The target is UPF0122 protein GX775_00300 from Erysipelothrix sp.: MSNLLKKTQAMNDLLDRYELLLTKRQLDVMNLYYKEDLSYQEIADDLGISKSAIYDIIKRVTLNLSEYEEKLSLVKKHYQQEAFLEALKALESDEVDQLIKQYEEENNG

The starting nanobody, numbered sequentially along its chain: QVQLVETGGGLVQPGGSLRLSCTASGFTGDFIGATWYRQAPGKQRELVAVIYPRIGITNYTDSVRGRFTISRDNTKNMVYLQMNSLKPEDTAVYYCNVDDNDSWGQGTQVTVSS

This is the structural model for those sequences.
């Protein structure tokens, strides 16, 4: 059964903003669980580790993401920036659009 | 192994409300996430709502968004589904799951009929 509700935009945004603070193993597990919608058992089989280890990883990372966002607000700031850029695009100005393009090329990494 | 018990179902008229409860015995700590599913006769079990309490995320399937609310009791191992403005198409057996538990409870029947 596909569990599309686990693929919430909010969770993906947390993972995208904080992925560099996660180990490769943590990131692999979180992507398989939330983005690929695999069960604990499917992840365990895929990675060759126990279901209890998968659960512990997901629990630890979920707690860490909560603490990171509480302290750093990177997802909140990302939404604020996107809303601002959309408002600027609505001006339909070639000069503004060029500045937005330059800004996005310099800050997208 | 976590044991799940769903309660709160019943027969209700269209436009009515019900509050479902999910008790997770054998679970002694914070859960990562909880879900409500439902299964109508002859259909596949479908996901209805999810909550990830620690990070403050809830989500709903489109057919119930704005009418159903998933929540939990911070002091108990209980998860709720508040169902308002019920429609005949909400008729189903409702199941909860906590942290993708392998076992399902018996579910609770919700019947919306005029």
């Amino acid at each position: 059964m596909s569990n599309l509700l686990k693929k919430t935009q909010a969770m993906n945004d947390l993972l995208d903003r904080y992925e560099l603070l996660l180990t490769k193993r943590q990131l692999d597990v979180m992507n398989l669980y939330y983005k690929e919608d695999l069960s604990y058992q499917e992840i365990a089989d895929d990675l060759g580790i126990s279901k209890s280890a998968i659960y512990d990883i997901i629990k630890r990372v979920t707690l860490n993401l909560s603490e990171y966002e509480e302290k750093l607000s990177l997802v909140k700031k990302h939404y604020q920036q996107e809303a601002f850029l959309e408002a600027l695009k609505a001006l339909e100005s070639d000069e503004v659009d060029q500045l937005i393009k330059q800004y996005e090329e310099e800050n997208n990494g | 192994q976590v044991q799940l018990v769903e309660t709160g179902g019943g027969l209700v008229q269209p436009g009515g409300s019900l509050r479902l409860s999910c008790t997770a015995s054998g679970f002694t700590g914070d859960f990562i996430g909880a879900t409500w599913y439902r299964q109508a006769p002859g259909k596949q079990r479908e996901l209805v709502a999810v909550i990830y309490p620690r990070i403050g995320i809830t989500n709903y399937t489109d057919s119930v968004r704005g009418r159903f609310t998933i929540s939990r009791d911070n002091t108990k191992n209980m998860v709720y589904l508040q169902m308002n403005s019920l429609k005949p198409e909400d008729t189903a057996v409702y199941y909860c799951n906590v942290d993708d538990n392998d076992s399902w409870g018996q579910g609770t029947q919700v019947t919306v009929s005029s």

Every structure and binding effect described here is a computer prediction, not a measurement.

Problem: The nanobody's I32 (CDR1) rests on target Y55, I58 and K59, its I55 (CDR2) on target M11, L14, T62 and S66, and its D99 (CDR3) hydrogen-bonds to target Y55. How does I32F/I55F/D99Y look for binding?

Solution: Poor; predicted binding deteriorates, and the starting design stays. No reliable binding pose emerges. Three new aromatic rings may crowd the interface.

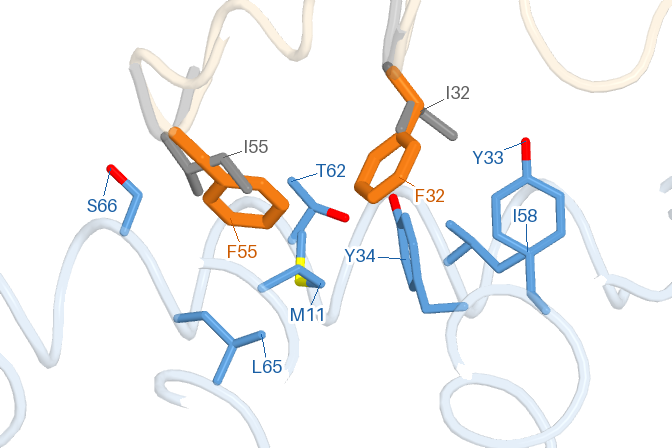
I32F and I55F, overlaid on the earlier pose near target M11, I58 and T62, with old side chains gray, new ones orange and target residues blue. These views use one predicted model apiece and draw its polar contacts as dashes; the text counts only contacts that most of the models share.

Problem: In the binder, G29 (CDR1) has no steady contact, R54 (CDR2) touches target L63 and S66, and I57 (CDR2) touches target T8, A10 and M11. Does G29R/R54I/I57L confer improved recognition of the target?

Solution: Yes, predicted recognition improves, and all three substitutions carry forward. R29 reaches target Y55, I54 adds target T62 while keeping L63 and a backbone hydrogen bond to S66, and L57 touches only target A10. Nonpolar isoleucine plausibly suits the helix around L63, though no substitution can be credited alone.

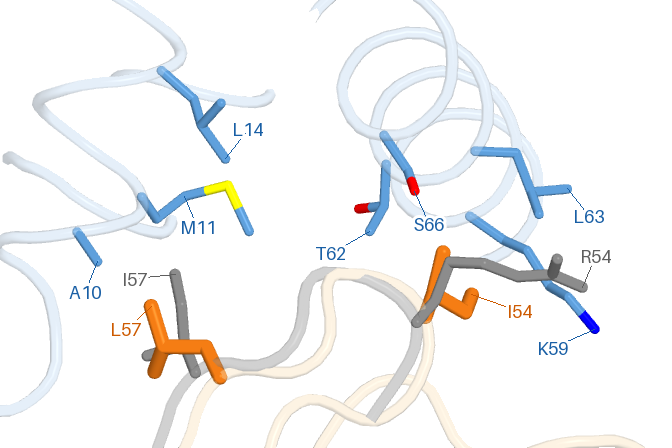
R54I and I57L near target A10, T62, L63 and S66.

Problem: The binder's Y52 (CDR2) lies against target Y34, and its L57 against target A10. Which binds more tightly, Y52L/L57R or the best design so far?

Solution: The best design so far, by a wide predicted margin. The variant has no dependable pose. Losing an aromatic pairing or placing charge beside alanine could be responsible.

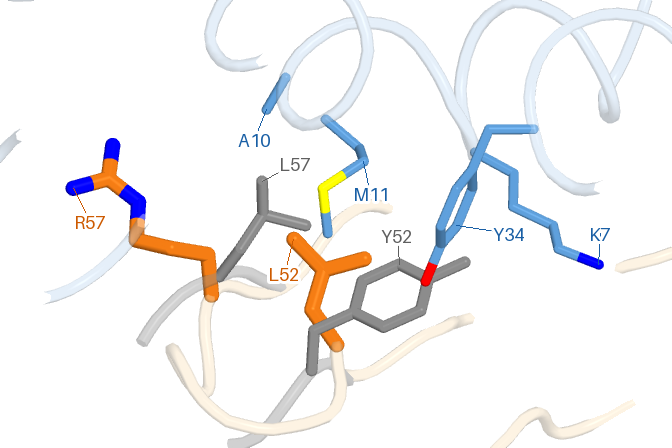
Y52L and L57R, overlaid on the earlier pose near target A10, M11 and Y34.

Problem: The binder's R29 touches target Y55, its Y52 touches Y34, and its I54 touches T62, L63 and S66. How does R29G/Y52F/I54R look for binding?

Solution: Very poor; predicted binding deteriorates sharply, with no convincing pose. Two earlier substitutions are undone as the tyrosine hydroxyl is removed, so their effects cannot be separated.

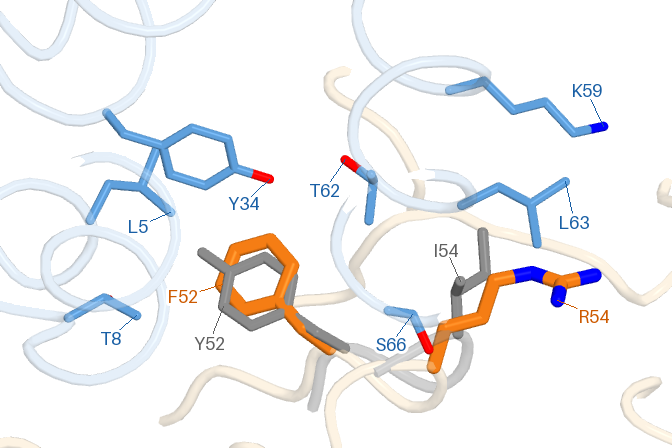
I54R and Y52F near target Y34, T62 and L63.

Problem: The binder's R29 and Y52 lean on target Y55 and Y34, respectively. Does R29D/Y52H confer improved recognition?

Solution: No, predicted recognition worsens greatly, and the pose becomes uncertain. Both replacements are shorter and may cover the target's tyrosines less well.

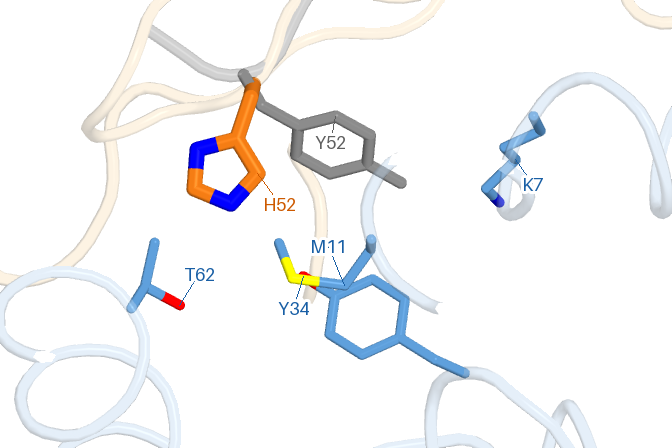
Y52H, overlaid on the earlier pose near target K7, M11 and Y34.

Problem: The binder's I32 sits on target Y55, I58 and K59, while neighboring G33 has no steady partner. Compare I32N/G33L with the best design so far: which binds more tightly?

Solution: The best design so far is predicted to. N32 keeps those contacts and hydrogen-bonds to target Y40 and the Y55 backbone, and L33 reaches target K7. However, the pose shifts, and CDR2 loses contacts with target L14, T62 and S66, which may outweigh the gains.

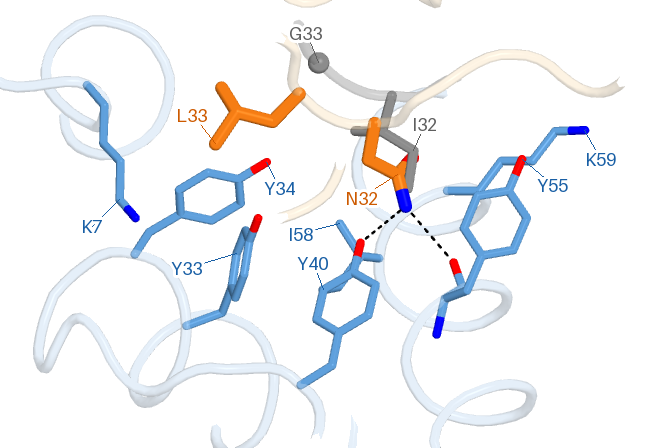
I32N and G33L near target K7, Y40, Y55 and I58.

Problem: Neither F27 nor G33 in the binder's CDR1 touches the target steadily. How does F27P/G33M look for binding?

Solution: Very promising; predicted binding improves greatly, and both substitutions are kept. M33 lies along target K7, binder T35 joins it, and binder Y52 gains target A10. Flexible methionine probably fills space beside the lysine's hydrocarbon stem. P27 has no steady contact, but could help by stiffening the loop.

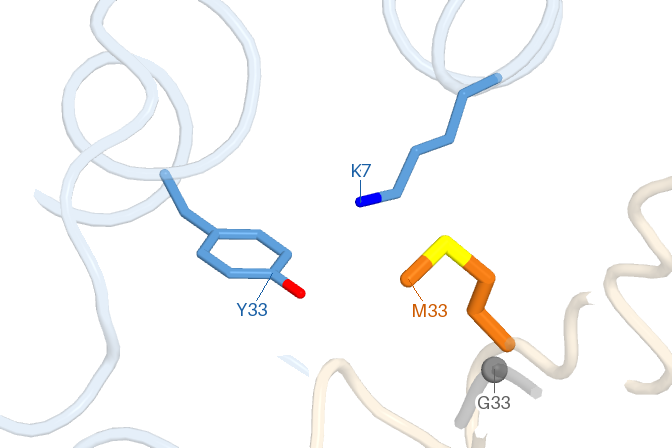
G33M near target K7 and Y33.

Problem: The binder's R29 now lacks a steady contact, and its I55 touches target L14 and S66. Does R29F/I55L confer improved recognition?

Solution: No; predicted recognition is essentially unaffected, and neither substitution is kept. F29 finds no steady partner. L55 adds target M11 and T62, but framework Y37 loses a hydrogen bond to target K7, perhaps offsetting that gain.

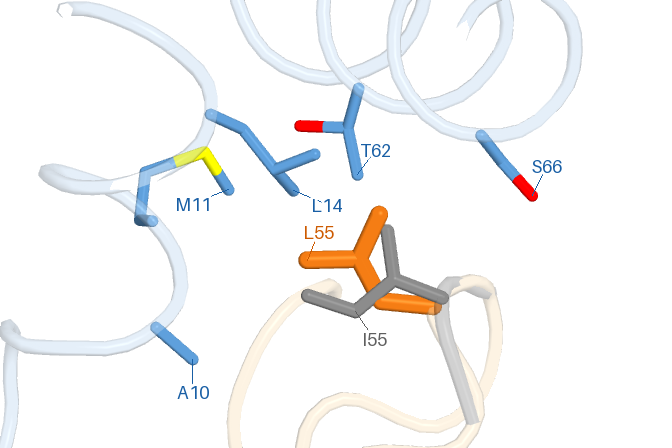
I55L near target M11, L14, T62 and S66.

Problem: The binder's I54 meets target T62, L63 and S66, while its D100 (CDR3) forms a salt bridge with target K7 and a hydrogen bond with target Y33. Which binds more tightly, I54S/D100V or the best design so far?

Solution: The best design so far, by a large predicted margin; the variant's placement is unresolved. Serine offers little nonpolar surface, and valine's side chain can make neither of aspartate's bonds.

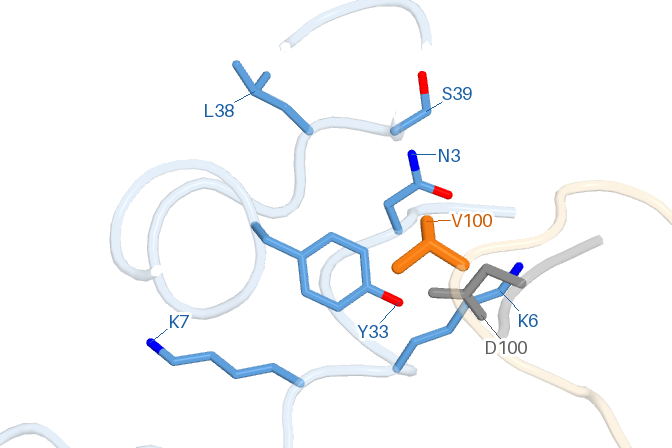
D100V near target K6, K7 and Y33.

Problem: The binder's F31 (CDR1) grazes target Y55, and its L57 touches target A10. Its Y52 now touches target A10, M11 and Y34 and hydrogen-bonds to the K7 backbone. How does F31L/Y52D/L57R look for binding?

Solution: Very poor; predicted binding deteriorates severely, with no trustworthy pose. Two new charges face a largely nonpolar patch, a likely mismatch.

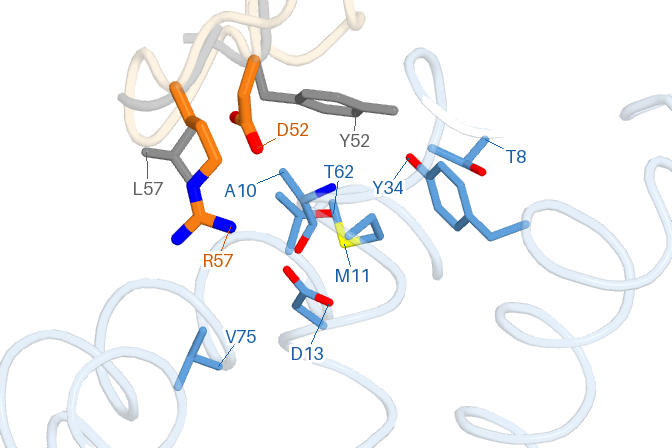
Y52D and L57R, overlaid on the earlier pose near target A10, M11 and Y34.

Problem: The binder's F31 only brushes target Y55, while its I54 contacts target T62, L63 and S66. Does F31Y/I54V confer improved recognition?

Solution: No, predicted recognition worsens. Y31 remains peripheral, although binder D99 gains a hydrogen bond to target Y55. V54 keeps target L63 and S66 but loses T62, suggesting that isoleucine's extra carbon is useful.

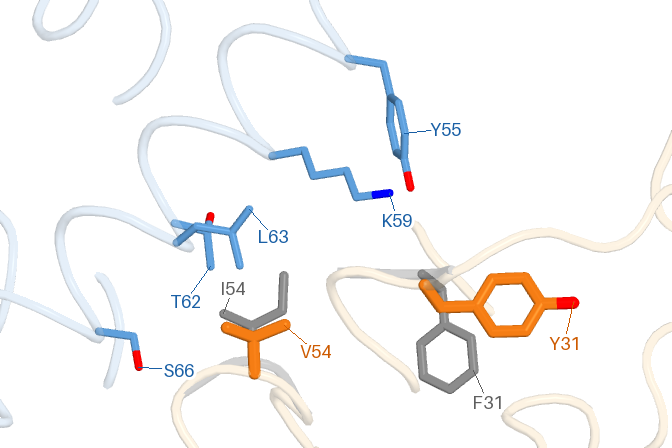
I54V and F31Y near target Y55, T62 and L63.

Problem: The binder's I54 rests by target T62, L63 and S66, and its L57 by target A10. Compare I54R/L57I with the best design so far: which binds more tightly?

Solution: The best design so far is predicted to bind much more tightly. I57 keeps target A10, but R54 loses target T62. The pose shifts, and binder M33, T35 and Y37 all release target K7. Restoring these two starting residues seems to disturb the fit beyond CDR2.

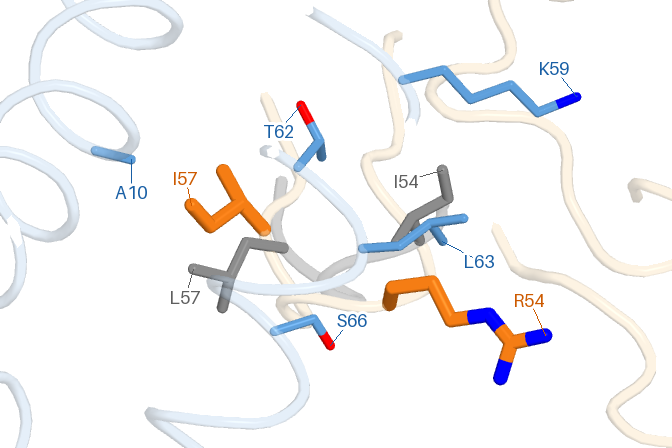
I54R and L57I near target A10, T62 and L63.

Problem: The binder's I32 covers target Y55, I58, K59 and T62, its M33 lies on target K7, and its D99 skims target Y33, Y40 and Y55. How does I32N/M33I/D99E look for binding?

Solution: Very poor; predicted binding deteriorates substantially. I33 keeps target K7, and N32 and E99 both hydrogen-bond to target Y40. Yet N32 retains only I58 of its old partners, and the binder loses hydrogen bonds to target K7 and S66. The new polar contacts apparently cannot compensate.

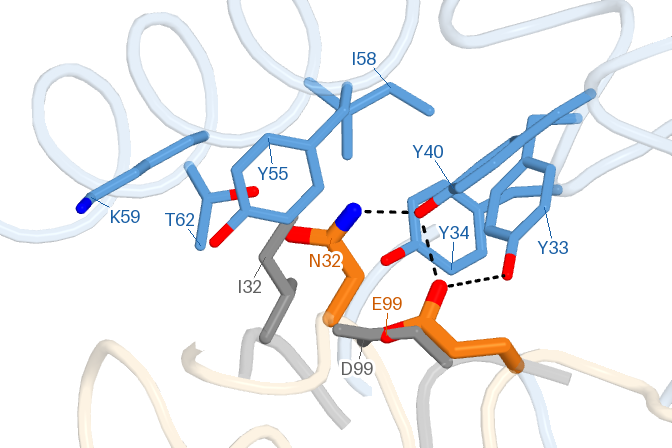
I32N and D99E near target Y40, Y55 and I58.

Problem: The binder's I55 touches target L14 and S66, and its D100 bonds with target K7 and Y33. Does I55D/D100Y confer improved recognition?

Solution: No, predicted recognition worsens dramatically, leaving no credible pose. The variant puts an acid beside leucine and removes one from beside lysine; both changes are probably costly.

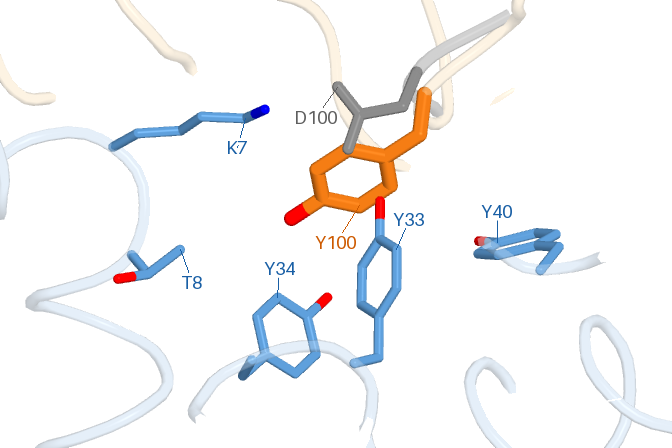
D100Y, overlaid on the earlier pose near target K7, Y33 and Y40.

Problem: The binder's I32 sits against target Y55, I58, K59 and T62, and its Y52 against target K7, A10, M11 and Y34. Which binds more tightly, I32F/Y52E or the best design so far?

Solution: The best design so far, by far in the prediction. The variant cannot be placed reliably. Phenylalanine may be too bulky at 32, and glutamate a poor stand-in for the ring at 52.

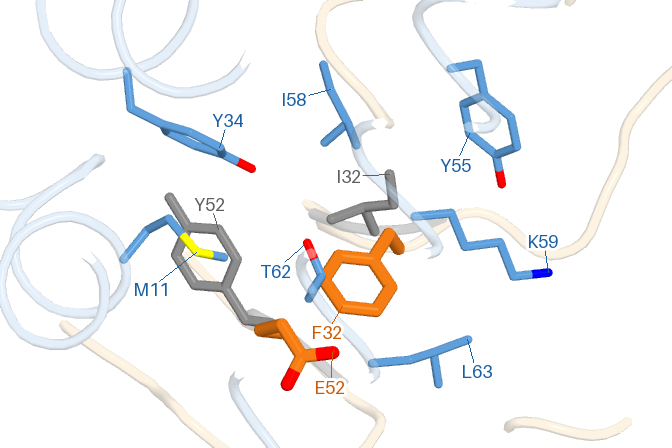
I32F and Y52E, overlaid on the earlier pose near target M11, Y34, Y55 and I58.

Problem: The binder's R29 has no steady contact, its I32 touches target Y55, I58, K59 and T62, and its M33 touches target K7. How does R29F/I32F/M33I look for binding?

Solution: Very poor; predicted binding deteriorates steeply, with no clear pose. F29 appeared earlier in a neutral variant, so suspicion falls on crowding by F32 or the branched shape of I33.

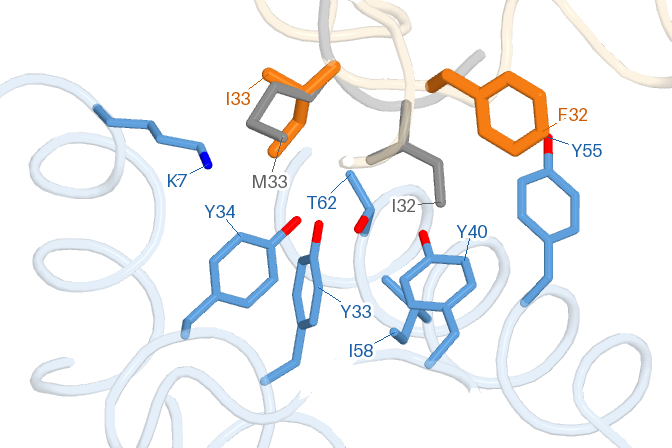
I32F and M33I, overlaid on the earlier pose near target K7, Y55 and I58.

Problem: The binder's F31 lightly touches target Y55, and its D102 (CDR3) only just reaches target K51. Does F31I/D102E confer improved recognition?

Solution: Yes, predicted recognition improves, and both substitutions carry forward. E102 forms a salt bridge with target K51, plausibly because glutamate reaches farther. I31 has no steady contact, but neighboring D30 now meets target K59, so either substitution may contribute.

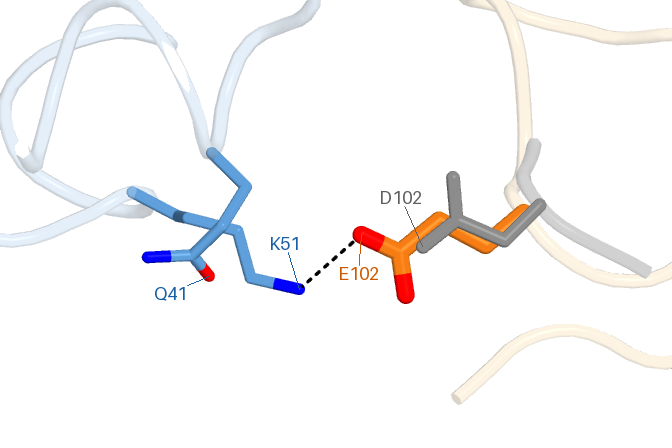
D102E near target Q41 and K51.

Problem: The binder's R29 again rests on target Y55, and its I54 contacts target T62, L63 and S66. Compare R29E/I54A with the best design so far: which binds more tightly?

Solution: The best design so far is predicted to be much tighter; the variant lacks a well-defined pose. Alanine probably leaves the patch at T62 and L63 uncovered, though reversing the charge at 29 may also hurt.

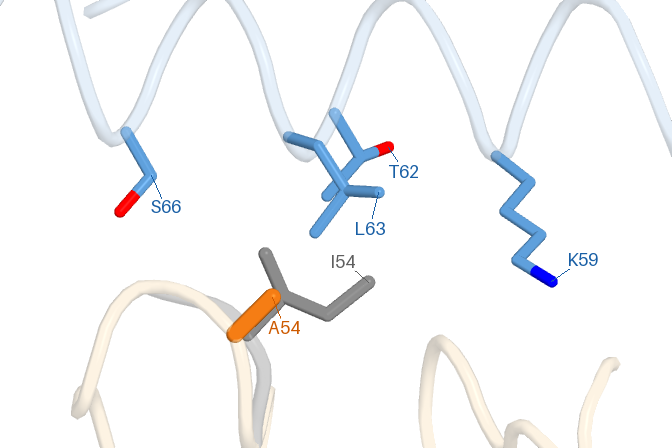
I54A near target T62, L63 and S66.

The best design overall carries F27P, G29R, F31I, G33M, R54I, I57L and D102E, and is predicted to bind far better than the start: QVQLVETGGGLVQPGGSLRLSCTASGPTRDIIMATWYRQAPGKQRELVAVIYPIIGLTNYTDSVRGRFTISRDNTKNMVYLQMNSLKPEDTAVYYCNVDDNESWGQGTQVTVSS

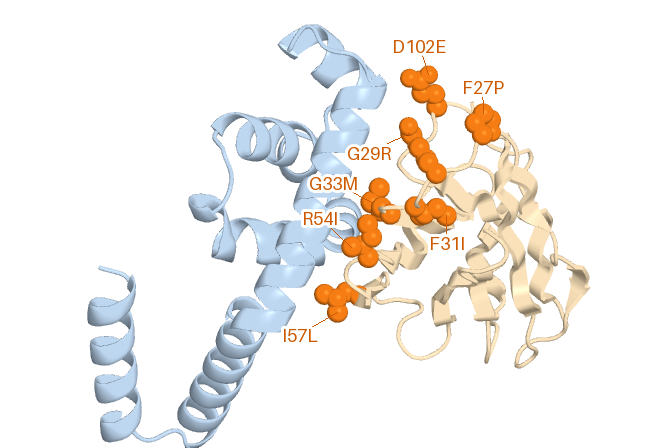
The final complex, with the target pale blue, the binder pale orange and side chains that differ from the start as orange spheres.

The predictions favor a binder that covers this target's helices with well-fitted nonpolar side chains. Binder I32 spans target Y55, I58, K59 and T62, while I54 covers target T62 and L63. Isoleucine or leucine at 55 suits target M11 and L14, and L57 meets target A10. Binder Y52 joins target A10, M11 and Y34 to a hydrogen bond with the K7 backbone.

They also favor partners for the target's lysines. Binder M33, T35, L47 and V50 surround target K7, with Y37 supplying a hydrogen bond and D100 a salt bridge. Binder D30, D62 and E102 pair with target K59, K6 and K51, respectively.

The predictions discourage replacing binder Y52 or D100, shrinking I54, putting phenylalanine or asparagine at 32, and adding charge at 54, 55 or 57. Because substitutions were always tested together, these warnings are inferences from combinations.